# Fitting an antibody to the strands and loops of HP0268

The antibody Fv in this study covered a patch of beta strands and two loops on a Helicobacter HP0268 domain-containing protein. The strands offered leucine and tyrosine side chains alongside charged ones. One loop was rich in lysine and glutamate, while the other carried a tyrosine, an isoleucine and an aspartate.

Target sequence: MELKLAKKELEDEQQTISLKEIQNQVETNGSATFYLDNDNPIKDIQKMRATLDKNLKSVHLNELRYGIDKNSFLYELHIINY

Starting antibody: VH: QVQLVQSGAEVKKPGSSVKVSCKASGGTYSNYIISWVRQAPGQGLEWMGWILLVFQIKNYAQKFQGRVIITADESSNTAYMELNSLKSEDTAVYYCAKDPEYRTPSGYYDSGEDSLIWGQGTMVTVSS VL: DIVLTQTPLSLPVSLGDQASISCRSSQSHEDDDSHLNFHWYLQKPGQSPKLLIYKVSNRFSGVPDRFSGSGSGTDFTLKISRVEAEDLGVYFCSQIFSQNRYTFGAGTKLELK

In silico complex, binder last:
Amino acid sequence: MELKLAKKELEDEQQTISLKEIQNQVETNGSATFYLDNDNPIKDIQKMRATLDKNLKSVHLNELRYGIDKNSFLYELHIINY
Amino acid sequence: QVQLVQSGAEVKKPGSSVKVSCKASGGTYSNYIISWVRQAPGQGLEWMGWILLVFQIKNYAQKFQGRVIITADESSNTAYMELNSLKSEDTAVYYCAKDPEYRTPSGYYDSGEDSLIWGQGTMVTVSS
Amino acid sequence: DIVLTQTPLSLPVSLGDQASISCRSSQSHEDDDSHLNFHWYLQKPGQSPKLLIYKVSNRFSGVPDRFSGSGSGTDFTLKISRVEAEDLGVYFCSQIFSQNRYTFGAGTKLELK
């Protein structure tokens, strides 16, 4: 499963991260924060959350909003492996 | 309560650049959205752009696109506005302001008071 | 782009007068809740702008009840029922629109005759 990373500017190249890579970074570093694009399909977000909840013990997924439009947000993913 | 402290007044020549700093204190800095607004002498307020301090997503007003660079240093809780290719009409007081926090898809603001919290302003004078 | 047109640009008054300031938005009323993102500020000489009225009609903390805001669609009004000396200054309307972009009116200077 590949997830779209948030862009800092509209013209930035779209980058992705695999769910496996997310798990790897958290295991290596003990904790990590990821910012995912709002354009990820909701089903992929739900599947990602379900998989992380099974394998990692402290997983927080939030919408970080920066404007009044429905799509002026990104997914903020805080993970701690304790 | 959040407080914003800006760098001091500057005098610049046409064609040069200016970089104004805005240090935030007294709040959760990683969730701040900082806007930049200028006011020419005797004129109205003109929005220039904003930056989200965490992750540094930014947006510029169309008028300033290509001339303004807004950045942040999260470790020092400081935002910066750089304006390039200065002209005499860029003479103004430059304000930073903290935007209301956006919490839900419905667009409700934090605090319930829906206000910009303003810095003290930085006078930039562009003269030959 | 959204333009806010304030009228009048200068409003001479005597203390105790009623004052009324209009702000018209160029934005279509087809935006959901666009009127809810409409605010009024007062700027006194040498000061930063201060919030007076947020979301069309809500007085900010400490703002006297002689200030009232109203409006809908594209037309908004700030009224002062009885002008006091501390009310003198420049009044700005503002509106927030898509992608958290701001616009401000040109300002209305409330001044003594």
């Amino acid at each position: 499963m590949e997830l779209k990373l948030a862009k800092k500017e509209l013209e930035d190249e779209q980058q992705t991260i695999s769910l496996k890579e997310i798990q790897n970074q958290v295991e290596t570093n003990g904790s990590a924060t990821f910012y995912l694009d709002n354009d990820n399909p909701i089903k992929d977000i739900q599947k990602m959350r379900a998989t992380l909840d099974k394998n990692l013990k402290s997983v927080h997924l939030n919408e970080l909003r920066y404007g009044i439009d429905k799509n002026s947000f990104l997914y903020e993913l805080h993970i701690i492996n304790y | 309560q959040v407080q914003l402290v800006q760098s001091g007044a500057e005098v610049k020549k046409p064609g040069s650049s200016v970089k104004v700093s805005c240090k935030a204190s007294g709040g959760t800095y990683s969730n701040y959205i900082i806007s930049w607004v200028r006011q020419a002498p005797g004129q109205g307020l003109e929005w220039m752009g904003w930056i989200l301090l965490v992750f540094q997503i930014k947006n510029y007003a169309q008028k300033f696109q290509g001339r303004v660079i807004i950045t942040a240093d999260e470790s020092s809780n400081t935002a910066y506005m750089e304006l390039n290719s200065l002209k005499s009409e860029d003479t103004a007081v430059y304000y930073c302001a903290k935007d209301p926090e956006y919490r839900t898809p419905s667009g409700y603001y934090d605090s319930g008071e829906d206000s910009l919290i303003w810095g003290q302003g930085t006078m930039v004078t562009v003269s030959s | 782009d959204i333009v806010l047109t304030q009228t009048p640009l200068s409003l001479p008054v005597s203390l105790g007068d009623q004052a009324s300031i209009s702000c018209r938005s160029s934005q279509s009323h087809e935006d959901d809740d666009s009127h809810l993102n409409f605010h009024w500020y007062l700027q006194k000489p040498g000061q930063s702008p201060k919030l007076l009225i947020y979301k069309v009609s809500n007085r900010f903390s400490g703002v006297p009840d002689r200030f009232s805001g109203s409006g809908s669609g594209t037309d908004f009004t700030l009224k002062i029922s009885r002008v006091e000396a501390e009310d003198l200054g420049v009044y700005f309307c503002s509106q927030i629109f898509s992608q958290n972009r701001y616009t401000f009116g040109a300002g209305t200077k409330l001044e003594l005759k």

All structures and binding effects here were computed and would need testing at the bench. Antibody residues are labelled heavy or light and numbered sequentially along each chain.

## Heavy CDR2 and the strand surface

Following heavy Phe55Ala, the antibody was predicted to bind more tightly than the starting design. The phenylalanine had rested against target Ala6, Lys8, Tyr35 and Leu74. Alanine kept the Tyr35 contact and made a backbone hydrogen bond to Lys8, perhaps because losing the ring let the loop settle closer. This mutant became the running best.

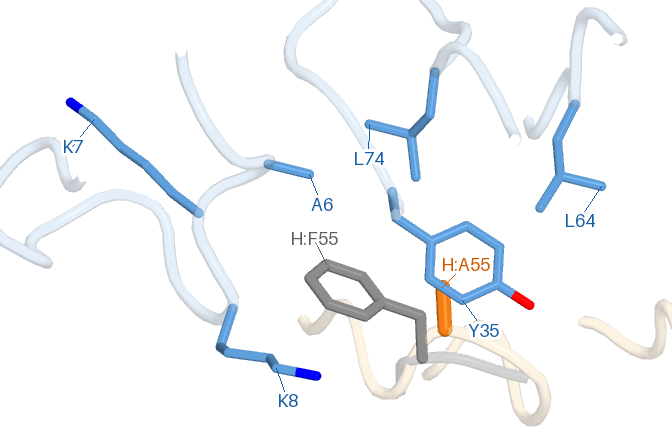
Heavy Phe55Ala, with the old side chain in gray, the new one in orange and target residues, including Lys8, Tyr35 and Leu74, in blue. Only one of the repeated predictions is pictured each time, with dashes for its possible hydrogen bonds; the text follows the consensus of the predictions, so the two can differ.

With heavy Ala55Leu and light Asn37Ser, the complex was expected to form far less readily. The original residues had touched target Lys8, Tyr35 and Ile68 between them. The mutant could not be placed reliably on the target, so neither swap could be singled out.

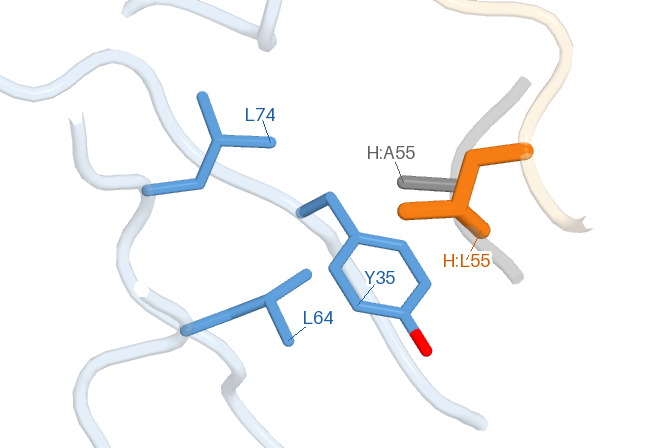
Heavy Ala55Leu near target Tyr35, Leu64 and Leu74.

Heavy Ile57Leu and light Ile96Val, applied together, yielded a tighter predicted binder. Heavy 57 traded target Lys8 and Leu74 for Tyr66, while light 96 had no lasting contact before or after. Leucine's different branching may have suited the tyrosine ring, although the pairing left the credit uncertain. Both swaps were carried forward.

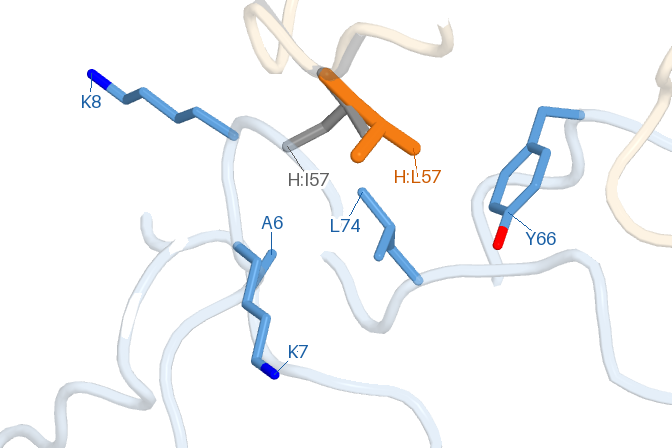
Heavy Ile57Leu among target Lys8, Tyr66 and Leu74.

For heavy Leu52Gln, the computed binding outlook was negative. Leucine had nestled against target Leu64, which glutamine only grazed, and heavy Asn31 lost its hold on that residue too. A polar amide was probably a poor partner for this greasy spot.

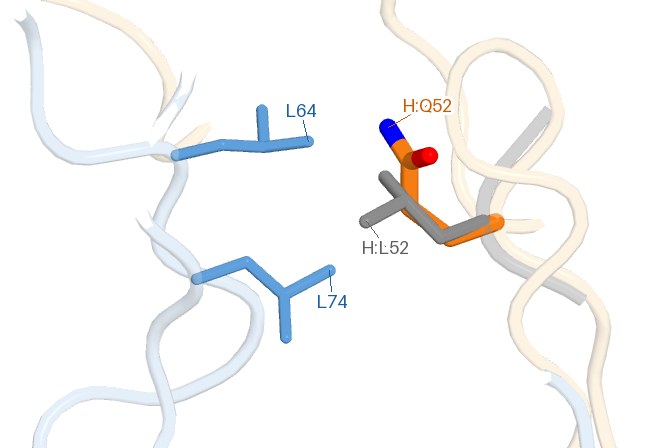
Heavy Leu52Gln beside target Leu64 and Leu74.

## The heavy and light CDR3 loops

Light Asn100Tyr greatly weakened predicted binding. Asparagine had hydrogen-bonded to the backbone of target Tyr66, whereas tyrosine lay against Tyr66 and Gly67 without that bond. The antibody shifted, pulling heavy Tyr102 off target Tyr66, Gly67 and Ile68. A new salt bridge from heavy Arg103 to target Glu76 apparently could not compensate.

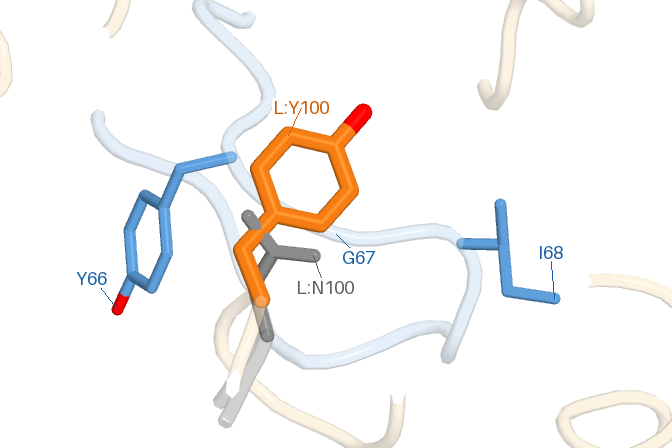
Light Asn100Tyr beside target Tyr66, Gly67 and Ile68.

As for heavy Pro105Tyr with light Ser98His, the modelled antibody ended up binding about as well as before. Glancing contacts gave way to fuller ones, with tyrosine on target Asn62 and histidine on target Asp69. The extra contact brought no evident gain, and neither swap was kept.

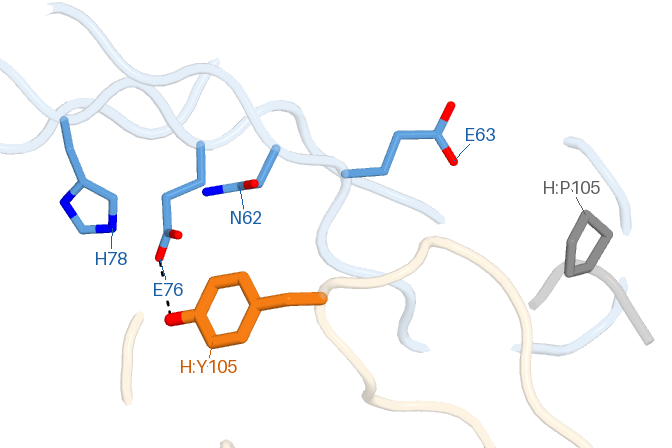
Heavy Pro105Tyr near target Asn62 and Glu63, with the old antibody laid onto the new pose.

Following heavy Ser106Ile and light Ser98Gly, the antibody was predicted to bind less tightly. Heavy 106 went from brushing target Ile68 to lying against Ile42, Leu61, Asn62 and Tyr75, while light 98 still skimmed Asp69. The antibody moved and heavy Tyr102 lost target Tyr66 and Gly67, suggesting that the new patch came at the expense of the established one.

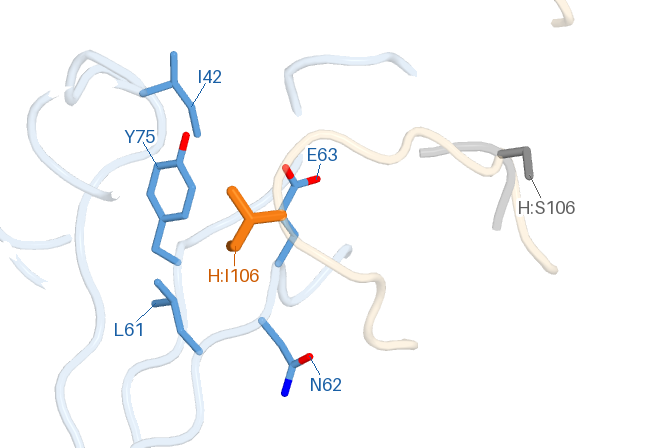
Heavy Ser106Ile near target Ile42, Leu61, Asn62 and Tyr75, with the old antibody overlaid on the new pose.

## Heavy CDR1

With heavy Ile33Leu, the complex was expected to form less readily. Both side chains leaned on target Tyr66, so the contacts alone did not explain the loss.

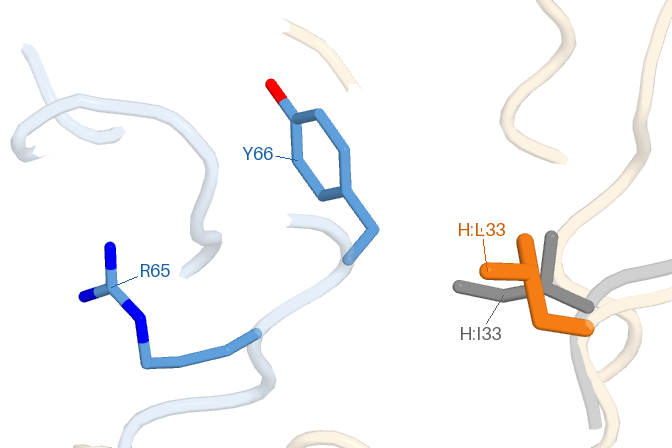
Heavy Ile33Leu beside target Arg65 and Tyr66.

Heavy Asn31Tyr and heavy Pro105Asn, applied to the running best, yielded a tighter predicted binder. Tyrosine kept the contact with target Leu64 and also reached Glu76, touching it and forming a hydrogen bond. Heavy 105 lost its faint contacts with target Arg65 and Ile68. A ring tipped with a hydroxyl plausibly suited the neighbouring greasy and acidic residues, though it was never tested alone. Both swaps were kept.

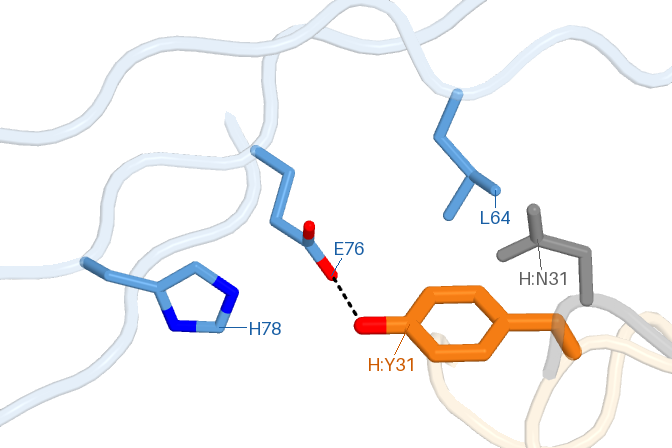
Heavy Asn31Tyr with target Leu64, Glu76 and His78.

## Around target Ile68

For heavy Tyr102Ile with light Asp33Tyr, the computed binding outlook was negative. Heavy Tyr102 had spanned target Arg65 through Ile68, but isoleucine reached only Leu64 and Arg65. Light 33 went from grazing target Ile68 to covering it and Asp69, seemingly too little to replace the lost ring.

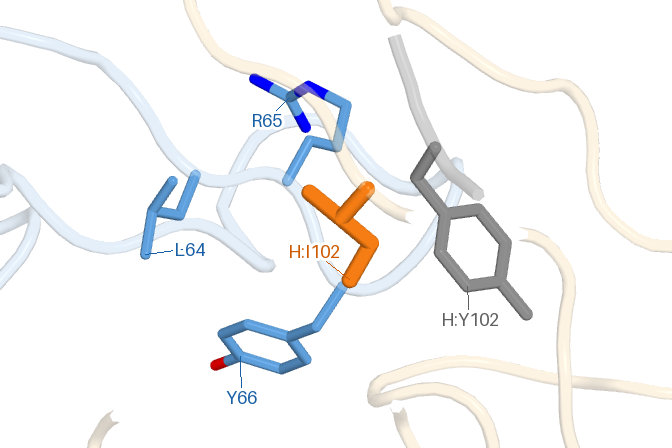
Heavy Tyr102Ile near target Leu64, Arg65 and Tyr66, with the old antibody laid onto the new pose.

Heavy Tyr109Asn with light Asp33Tyr left predicted binding essentially unchanged. Heavy 109 let go of target Ile68 as the new light-chain tyrosine settled against it, so one ring may have stood in for the other. The running best stayed as it was.

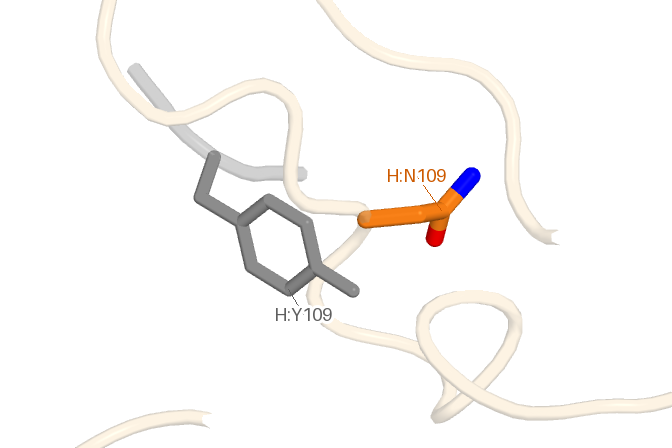
Heavy Tyr109Asn, with the old antibody overlaid on the new pose and no target residue close enough to draw.

As for heavy Asn105Tyr with light Asp31Lys, the antibody was expected to bind about as well as before. Neither position held a steady target contact in either form, which probably explained why even a charge reversal mattered little. These swaps were dropped.

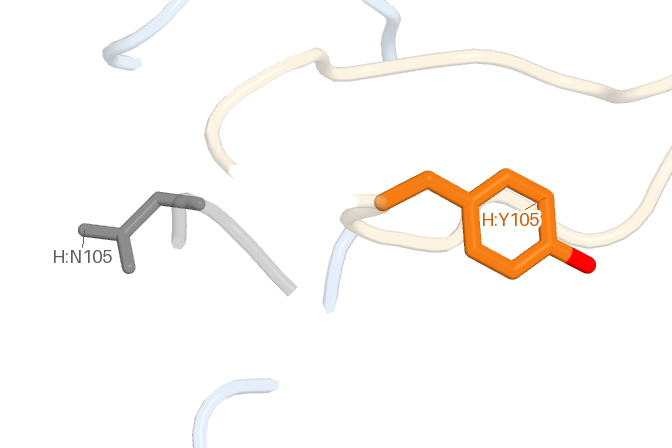
Heavy Asn105Tyr, with the old antibody laid onto the new pose and no target residue near enough to show.

## Along the target's two loops

Following heavy Leu57Ile and heavy Tyr109Leu, the antibody was predicted to bind less tightly. Heavy 57 returned from target Tyr66 to Lys8 and Leu74, and heavy 109 lost target Ile68, this time with no replacement ring. Either change could have contributed.

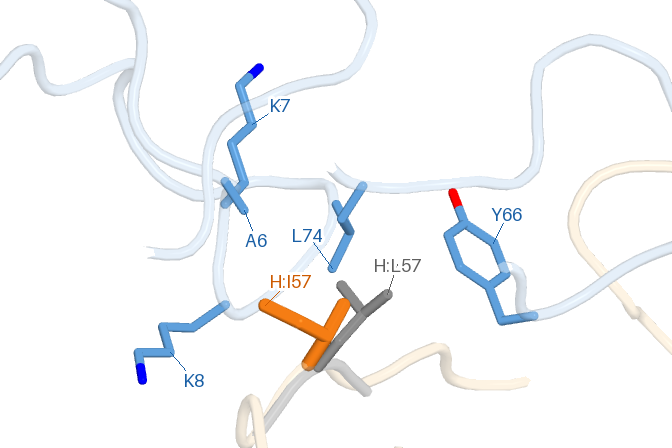
Heavy Leu57Ile among target Lys8, Tyr66 and Leu74.

With heavy Ala55Pro and light Ser98Asp, the complex was expected to form far less readily. Proline kept alanine's contact with target Tyr35 and added Leu74. Where serine had by now settled against target Asp69, aspartate put two negative charges close together. Repulsion was a plausible cause, though proline may also have strained its loop.

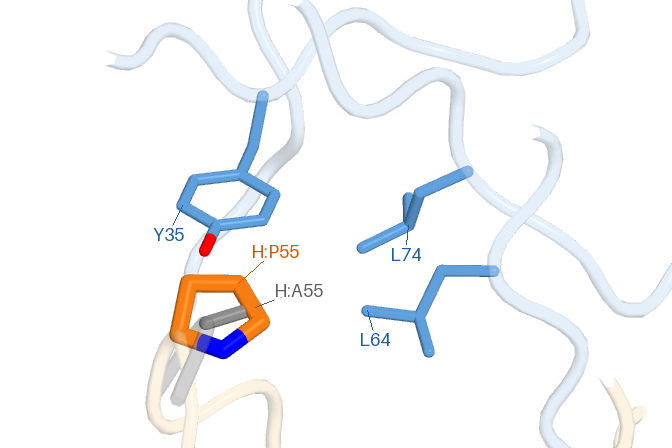
Heavy Ala55Pro near target Tyr35, Leu64 and Leu74.

Light Phe97Tyr, applied alone, yielded a predicted binder roughly equivalent to the running best. Phenylalanine had only skimmed target Asp69, and tyrosine made no stable contact, so its hydroxyl apparently found no partner on the target. The swap was not kept.

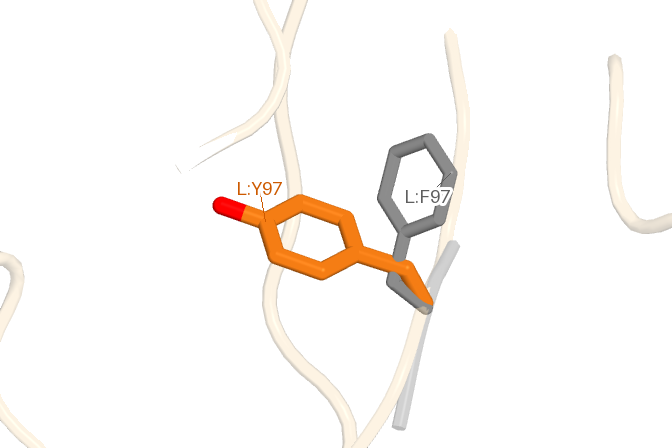
Light Phe97Tyr, with no target residue close enough to draw.

## What this surface asks of a binder

The overall best design combined heavy Asn31Tyr, Phe55Ala, Ile57Leu and Pro105Asn with light Ile96Val. It was predicted to bind far better than the start, with a confidently modelled interface.

Final antibody: VH: QVQLVQSGAEVKKPGSSVKVSCKASGGTYSYYIISWVRQAPGQGLEWMGWILLVAQLKNYAQKFQGRVIITADESSNTAYMELNSLKSEDTAVYYCAKDPEYRTNSGYYDSGEDSLIWGQGTMVTVSS VL: DIVLTQTPLSLPVSLGDQASISCRSSQSHEDDDSHLNFHWYLQKPGQSPKLLIYKVSNRFSGVPDRFSGSGSGTDFTLKISRVEAEDLGVYFCSQVFSQNRYTFGAGTKLELK

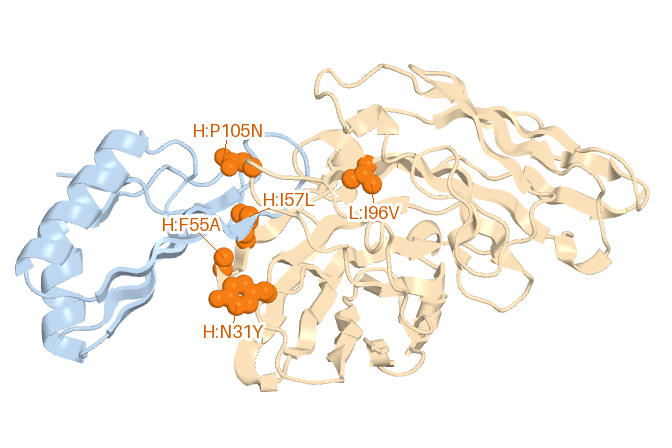
The whole final complex, with the target in pale blue, the antibody in pale orange and side chains that differ from the start as orange spheres.

The predictions favored a close wrap around the target loop from Tyr66 to Asp69. Target Tyr66 took hydrophobic contacts from heavy Ile33, Trp50 and Leu57, and a hydrogen bond to its backbone from the small amide of light Asn100. Heavy Tyr102 laid an aromatic ring along the loop, and heavy Tyr109 added another at target Ile68.

On the strands, they favored a small alanine at heavy 55 against target Tyr35, a nonpolar leucine at heavy 52 against target Leu64, and probably a tyrosine at heavy 31 to reach target Glu76. They argued against a polar residue at heavy 52, a bulky ring at light 100 and, less certainly, an acid beside target Asp69. Every mutant seen to draw heavy 102 away from target Tyr66 and Gly67 was predicted to bind worse, whatever it gained elsewhere.